The target was an HPr domain-containing protein from Xanthomonadales, possibly a single domain of it. Its site, approached here by an antibody Fv, consisted mainly of strands and a connecting loop, with a lysine contributed by a helix.

Target sequence: MQRWVRLPQGGFLDATRVIYISKVESFARLDDEGHNVGVDYAVSIGISLARDEHLMVTGNKEEIGTLVRQILGQAAG

Starting antibody: VH: QVQLQQSGAELVKPGASVKLSCKASGYTDPVYYDYWVKQRPGQGLEWIGEIFTEKDKINFNEKFKSKATLTVDKSSSTAYMQLSSLTSEDSAVYYCTRGNLKIYWGQGTLVTVSA VL: DIQMTQSPASLSVSVGETVTITCRASENIYNNLAWYQQKQGKSPQLLVYAADDLEDGVPSRFSGSGSGTQYSLKINSLQSEDFGSYYCQHLHKPPSTFGGGTKLEIK

All structures and outcomes here were computed, and none was confirmed by experiment. Residues are numbered sequentially along each chain, and each trial is compared with the parent sequence, the best design up to that point.

The first trial, heavy-chain F52Y + light-chain D53E, was predicted to impair binding. Heavy-chain Phe52 had rested against target Leu30 and Gly34. Light-chain Asp53 had packed against and hydrogen-bonded to target Tyr41 while forming a salt bridge with target Lys61. The variant could not be placed reliably, and neither mutation could be blamed individually.

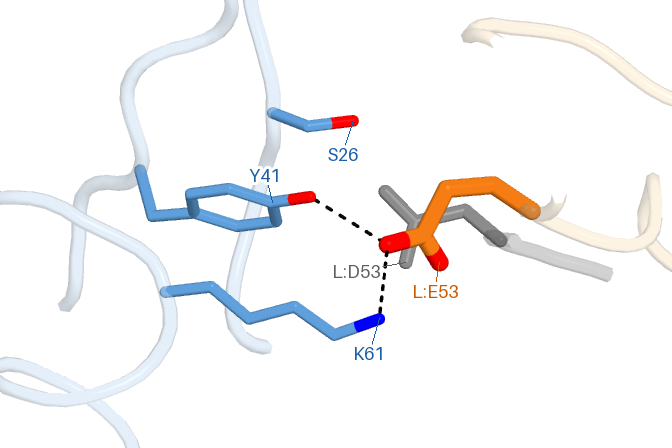
Light-chain D53E beside target Ser26, Tyr41 and Lys61, with the old side chain gray, the new one orange and target residues blue. Dashes in these pictures mark polar contacts in a single prediction; the description keeps to bonds found in a majority of the models.

Light-chain D53N also came out behind in the prediction. Asparagine keeps the shape of aspartate without its charge, so losing the salt bridge to target Lys61 is a plausible cause, though there was no dependable pose to check.

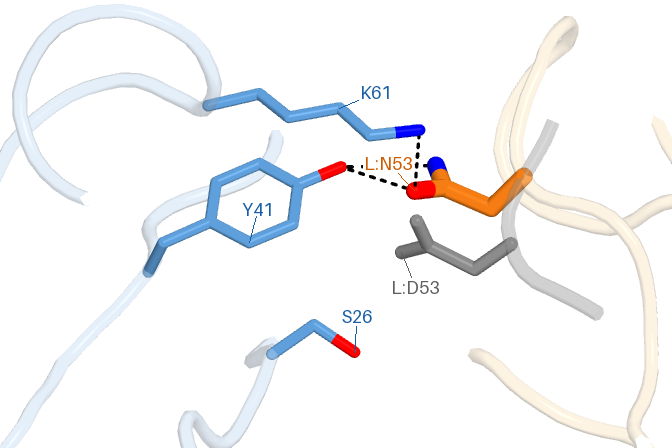
Light-chain D53N with target Ser26, Tyr41 and Lys61.

Heavy-chain F52I + light-chain D53E underperformed in silico, again with an uncertain pose. Glutamate retains the charge but is longer, and may fit less well beside target Tyr41 and Lys61. The accompanying heavy-chain change could equally have mattered.

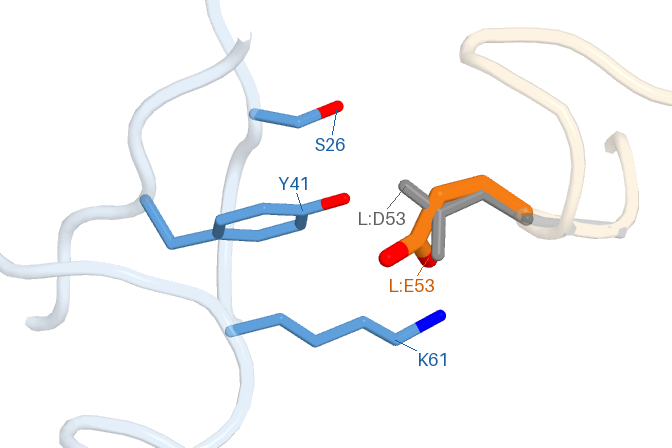
Light-chain D53E, overlaid on the parent's pose, with target Ser26, Tyr41 and Lys61.

Light-chain N32D + L91R fell far behind in the prediction. Both original residues had hydrogen-bonded to target Asn36, light-chain Leu91 through its backbone. Crowding charges against this loop may have been costly, but the new contacts could not be resolved.

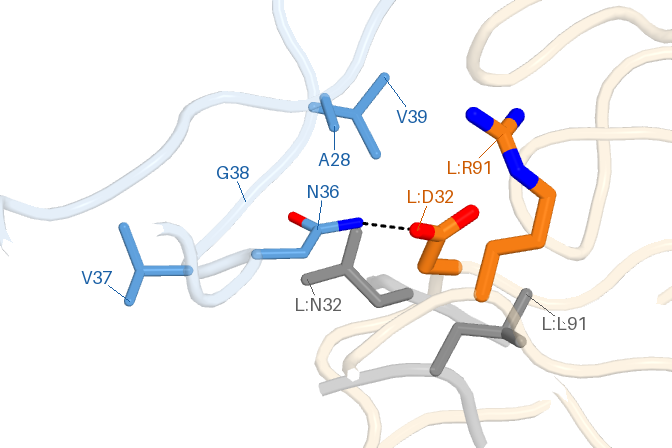
Light-chain N32D + L91R with target Ala28 and Asn36 through Val39.

Light-chain N32I was predicted to improve binding greatly and entered the parent sequence. Asparagine had touched target Asn36 and hydrogen-bonded to its backbone; isoleucine gave up that bond and lay against both Asn36 and Gly38. Glycine has no side chain, so it plausibly left room for a branched, nonpolar neighbor. In the heavy chain, Asn100 gained a hydrogen bond to target Asn36 and Leu101 reached target Ala28, while Phe52 lost touch with target Leu30.

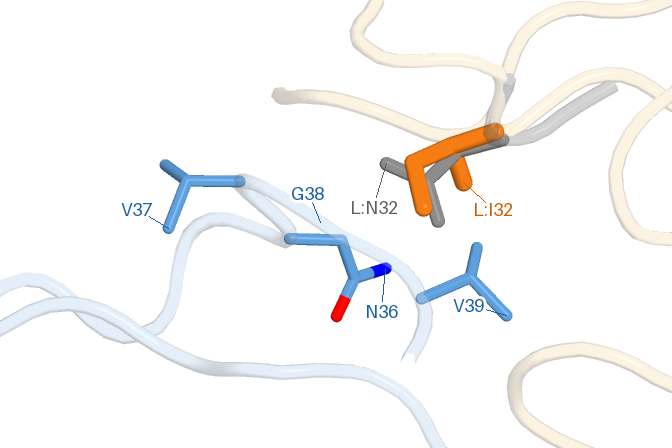
Light-chain N32I with target Asn36 through Val39.

Light-chain Y30F left predicted binding about the same, and the parent sequence stood. Either ring sat against target Val37, suggesting that the tyrosine hydroxyl contributed little.

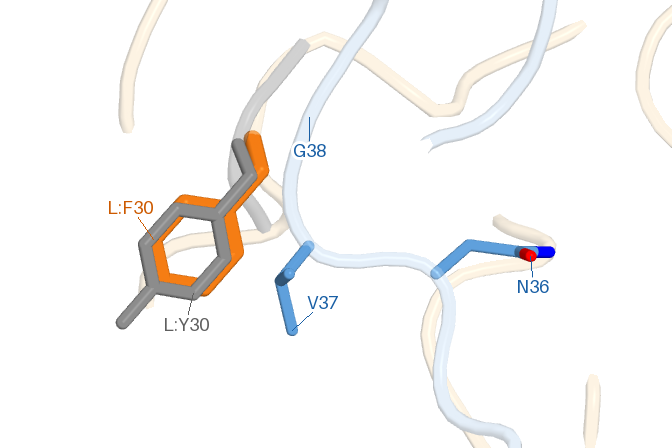
Light-chain Y30F with target Asn36, Val37 and Gly38.

Heavy-chain K55E came out behind in the prediction. Lysine only grazed target Asp32 in this parent, and glutamate made no consistent contact. Charges act beyond touching distance, so repulsion from that aspartate is a reasonable explanation.

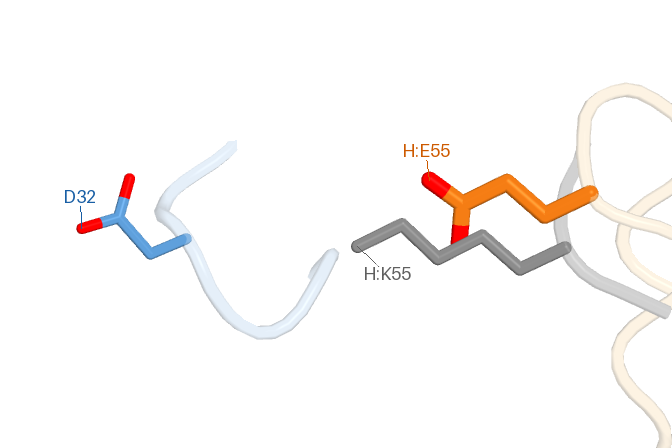
Heavy-chain K55E with target Asp32.

Light-chain P94I underperformed badly in silico and gave no trustworthy pose. Proline had merely brushed target His35, so its contacts do not explain the drop. Its rigid ring may have shaped CDR-L3, whose neighboring residues held the target loop.

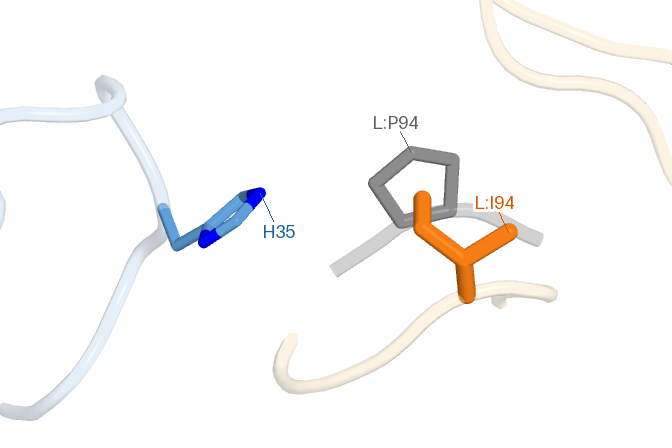
Light-chain P94I with target His35.

Light-chain L91I finished roughly level in the prediction and was not kept. The hydrogen bond to target Asn36 survived, as might be expected for a bond made by the antibody's backbone when similar side chains are exchanged.

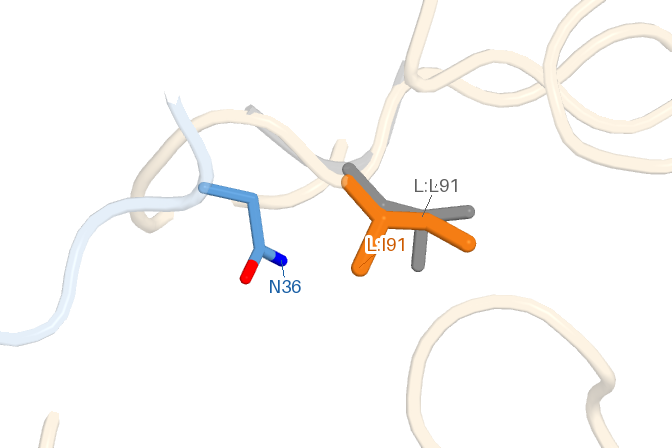
Light-chain L91I with target Asn36.

Light-chain Y30G + H92L was predicted to impair binding severely. Tyrosine had covered target Val37, and histidine had hydrogen-bonded to the backbone of target Asn36. Glycine removes the ring and adds flexibility, while leucine's side chain cannot hydrogen-bond. With the pose uncertain, either or both could have been responsible.

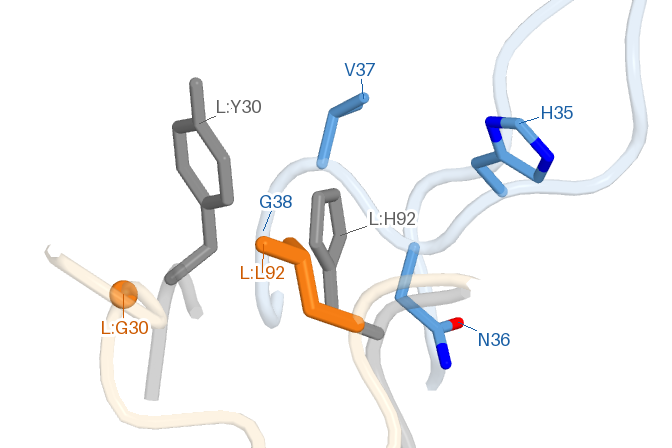
Light-chain Y30G + H92L with target His35 through Gly38.

Heavy-chain V31I + Y33R came out ahead in the prediction, and both mutations joined the parent sequence. Isoleucine, like valine, only skimmed target Leu30, and arginine took over tyrosine's hydrogen bond to the backbone of target Gly34. Heavy-chain Phe52 also regained its contact with target Leu30. That packing may have helped, but the gain cannot be assigned to either mutation alone.

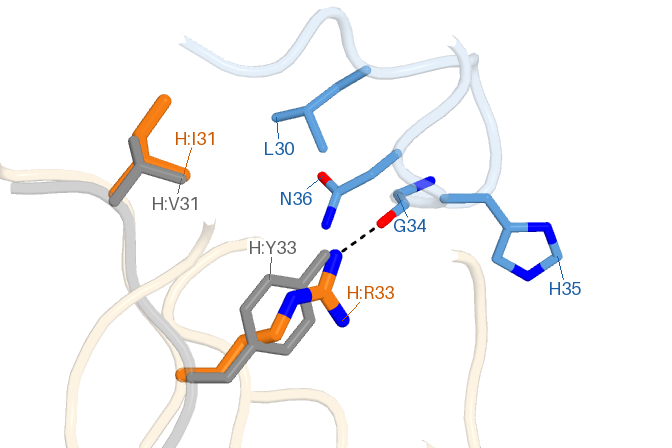
Heavy-chain V31I + Y33R with target Leu30, Gly34, His35 and Asn36.

Heavy-chain F52Y + light-chain H92R made little difference in silico and was not carried forward. Tyrosine stayed against target Gly34 but lost Leu30, while arginine preserved histidine's hydrogen bonds to the backbone of target Asn36. Both changes may have been tolerated, or their effects may have cancelled.

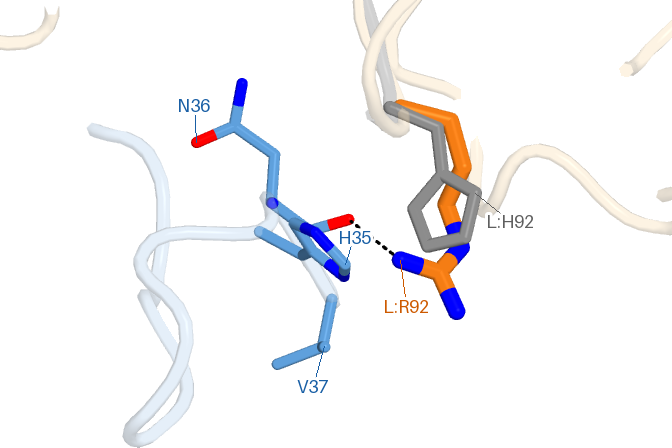
Light-chain H92R with target His35, Asn36 and Val37.

Light-chain H92Y was predicted to impair binding. Tyrosine kept only the backbone-to-backbone bond with target Asn36 and leaned on target Val37, which light-chain Tyr30 no longer touched. Hydrogen bonds from heavy-chain Asn100 to target Asn36 and from light-chain Asp53 to target Tyr41 disappeared too. The larger ring seems to have shifted the interface, and new heavy-chain contacts with target Glu33 and Asn36 did not compensate.

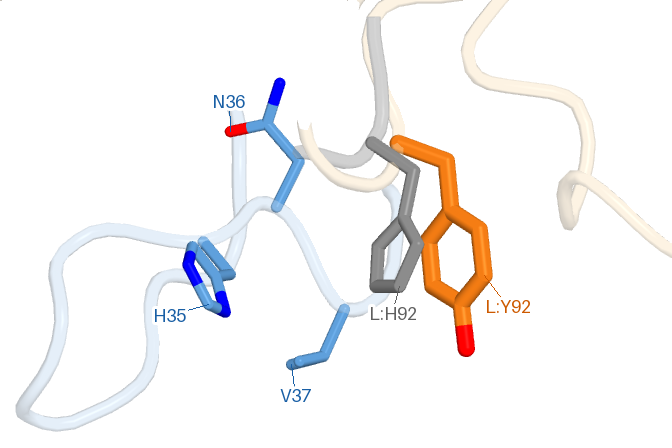
Light-chain H92Y with target His35, Asn36 and Val37.

Heavy-chain F52Y + L101Y came out far behind in the prediction. Heavy-chain Tyr101 retained leucine's packing against target Ser26, Phe27, Ala28 and Val39, and added hydrogen bonds to Ser26 and the Phe27 backbone. However, heavy-chain Tyr52 lost target Leu30, and heavy-chain Asn100 lost its bond to target Asn36. Since F52Y had appeared in a neutral pair, extra bulk at position 101 is the likelier cause, although it was not tested alone.

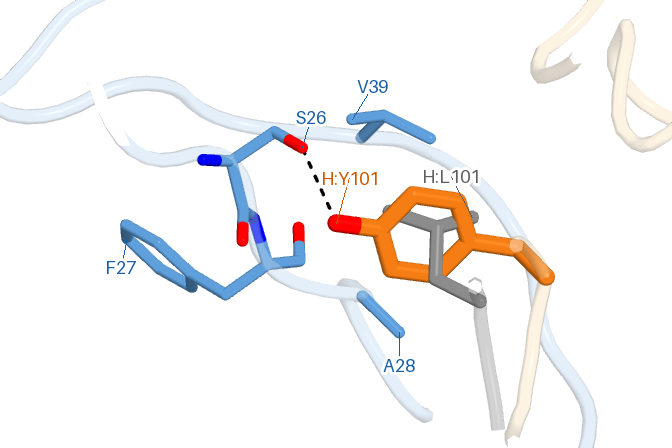
Heavy-chain L101Y with target Ser26, Phe27, Ala28 and Val39.

Heavy-chain R33L underperformed sharply in silico. Leucine settled against target Leu30 but could not supply the hydrogen bond to the Gly34 backbone that both tyrosine and arginine had made. Contacts with target Asn36, Val37 and Gly38 were lost elsewhere, even as heavy-chain Lys55 and Lys57 gained salt bridges to target Asp32 and Glu33, respectively. The missing bond may have kept the target loop aligned.

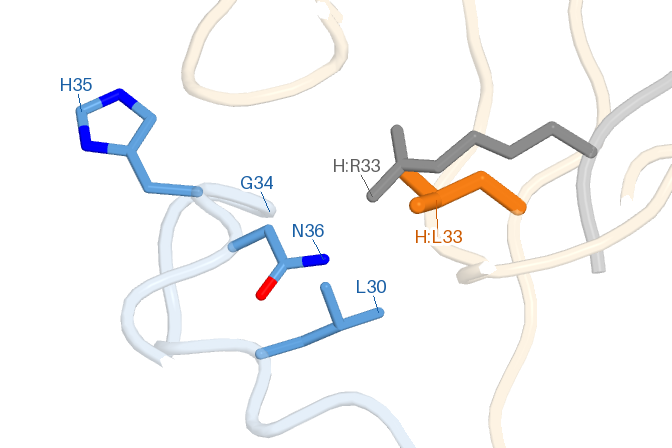
Heavy-chain R33L with target Leu30, Gly34, His35 and Asn36.

Heavy-chain L101S + light-chain D53I was predicted to impair binding greatly. Of the target patch that leucine had covered, the small, polar serine reached only Ala28. Isoleucine scarcely met target Tyr41 and could not form a salt bridge with Lys61. Hydrogen bonds to target Asn36 and light-chain Ala50's contact with target Val39 also vanished. Both mutations probably contributed, in unknown shares.

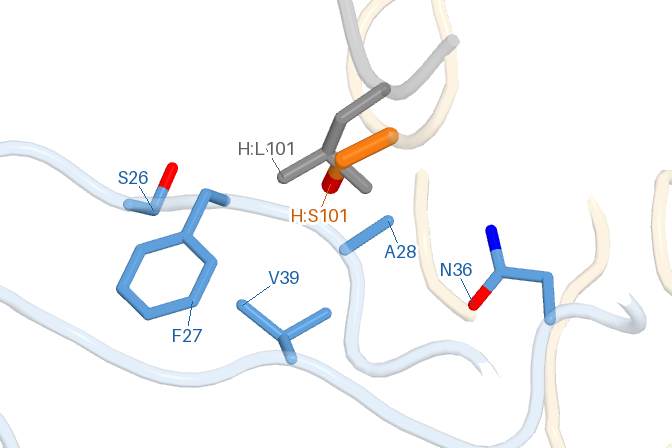
Heavy-chain L101S with target Ser26, Phe27, Ala28, Asn36 and Val39.

The best design overall combined light-chain N32I with heavy-chain V31I + Y33R. It came out far ahead of the starting antibody in the prediction, with moderate confidence in the modelled interface.

Final antibody: VH: QVQLQQSGAELVKPGASVKLSCKASGYTDPIYRDYWVKQRPGQGLEWIGEIFTEKDKINFNEKFKSKATLTVDKSSSTAYMQLSSLTSEDSAVYYCTRGNLKIYWGQGTLVTVSA VL: DIQMTQSPASLSVSVGETVTITCRASENIYNILAWYQQKQGKSPQLLVYAADDLEDGVPSRFSGSGSGTQYSLKINSLQSEDFGSYYCQHLHKPPSTFGGGTKLEIK

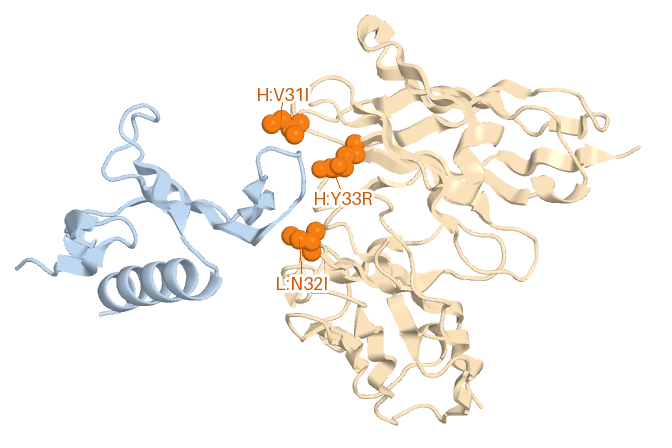
The final complex, with the target pale blue, the antibody pale orange and the side chains changed from the start shown as orange spheres.

Against this target, the predictions favor hydrogen bonds to the loop, flanked by well-fitted nonpolar packing on the strands. Heavy-chain position 33 appears to need a donor, such as arginine or tyrosine, for the backbone of target Gly34. Target Asn36 is held by heavy-chain Asn100 and light-chain positions 91 and 92. For packing, the predictions favor isoleucine at light-chain 32 beside target Gly38, an aromatic ring at light-chain 30 over target Val37, and leucine at heavy-chain 101 across target Ser26 through Ala28 and Val39. The best design also kept heavy-chain Phe52 against target Leu30 and Gly34.

The favored charges complement the target: light-chain Asp53 faces target Tyr41 and Lys61, while the unvaried light-chain Asp52 and Asp56 pair with target Lys61 and Lys23, respectively. The predictions argue against neutralizing light-chain Asp53, replacing light-chain Pro94 with isoleucine, or placing tyrosine at light-chain 92, leucine at heavy-chain 33 or an acid at heavy-chain 55. Paired mutations also suggest caution about resizing heavy-chain Leu101. Extra hydrogen bonds and salt bridges brought no predicted benefit when the existing hold on the loop was disturbed.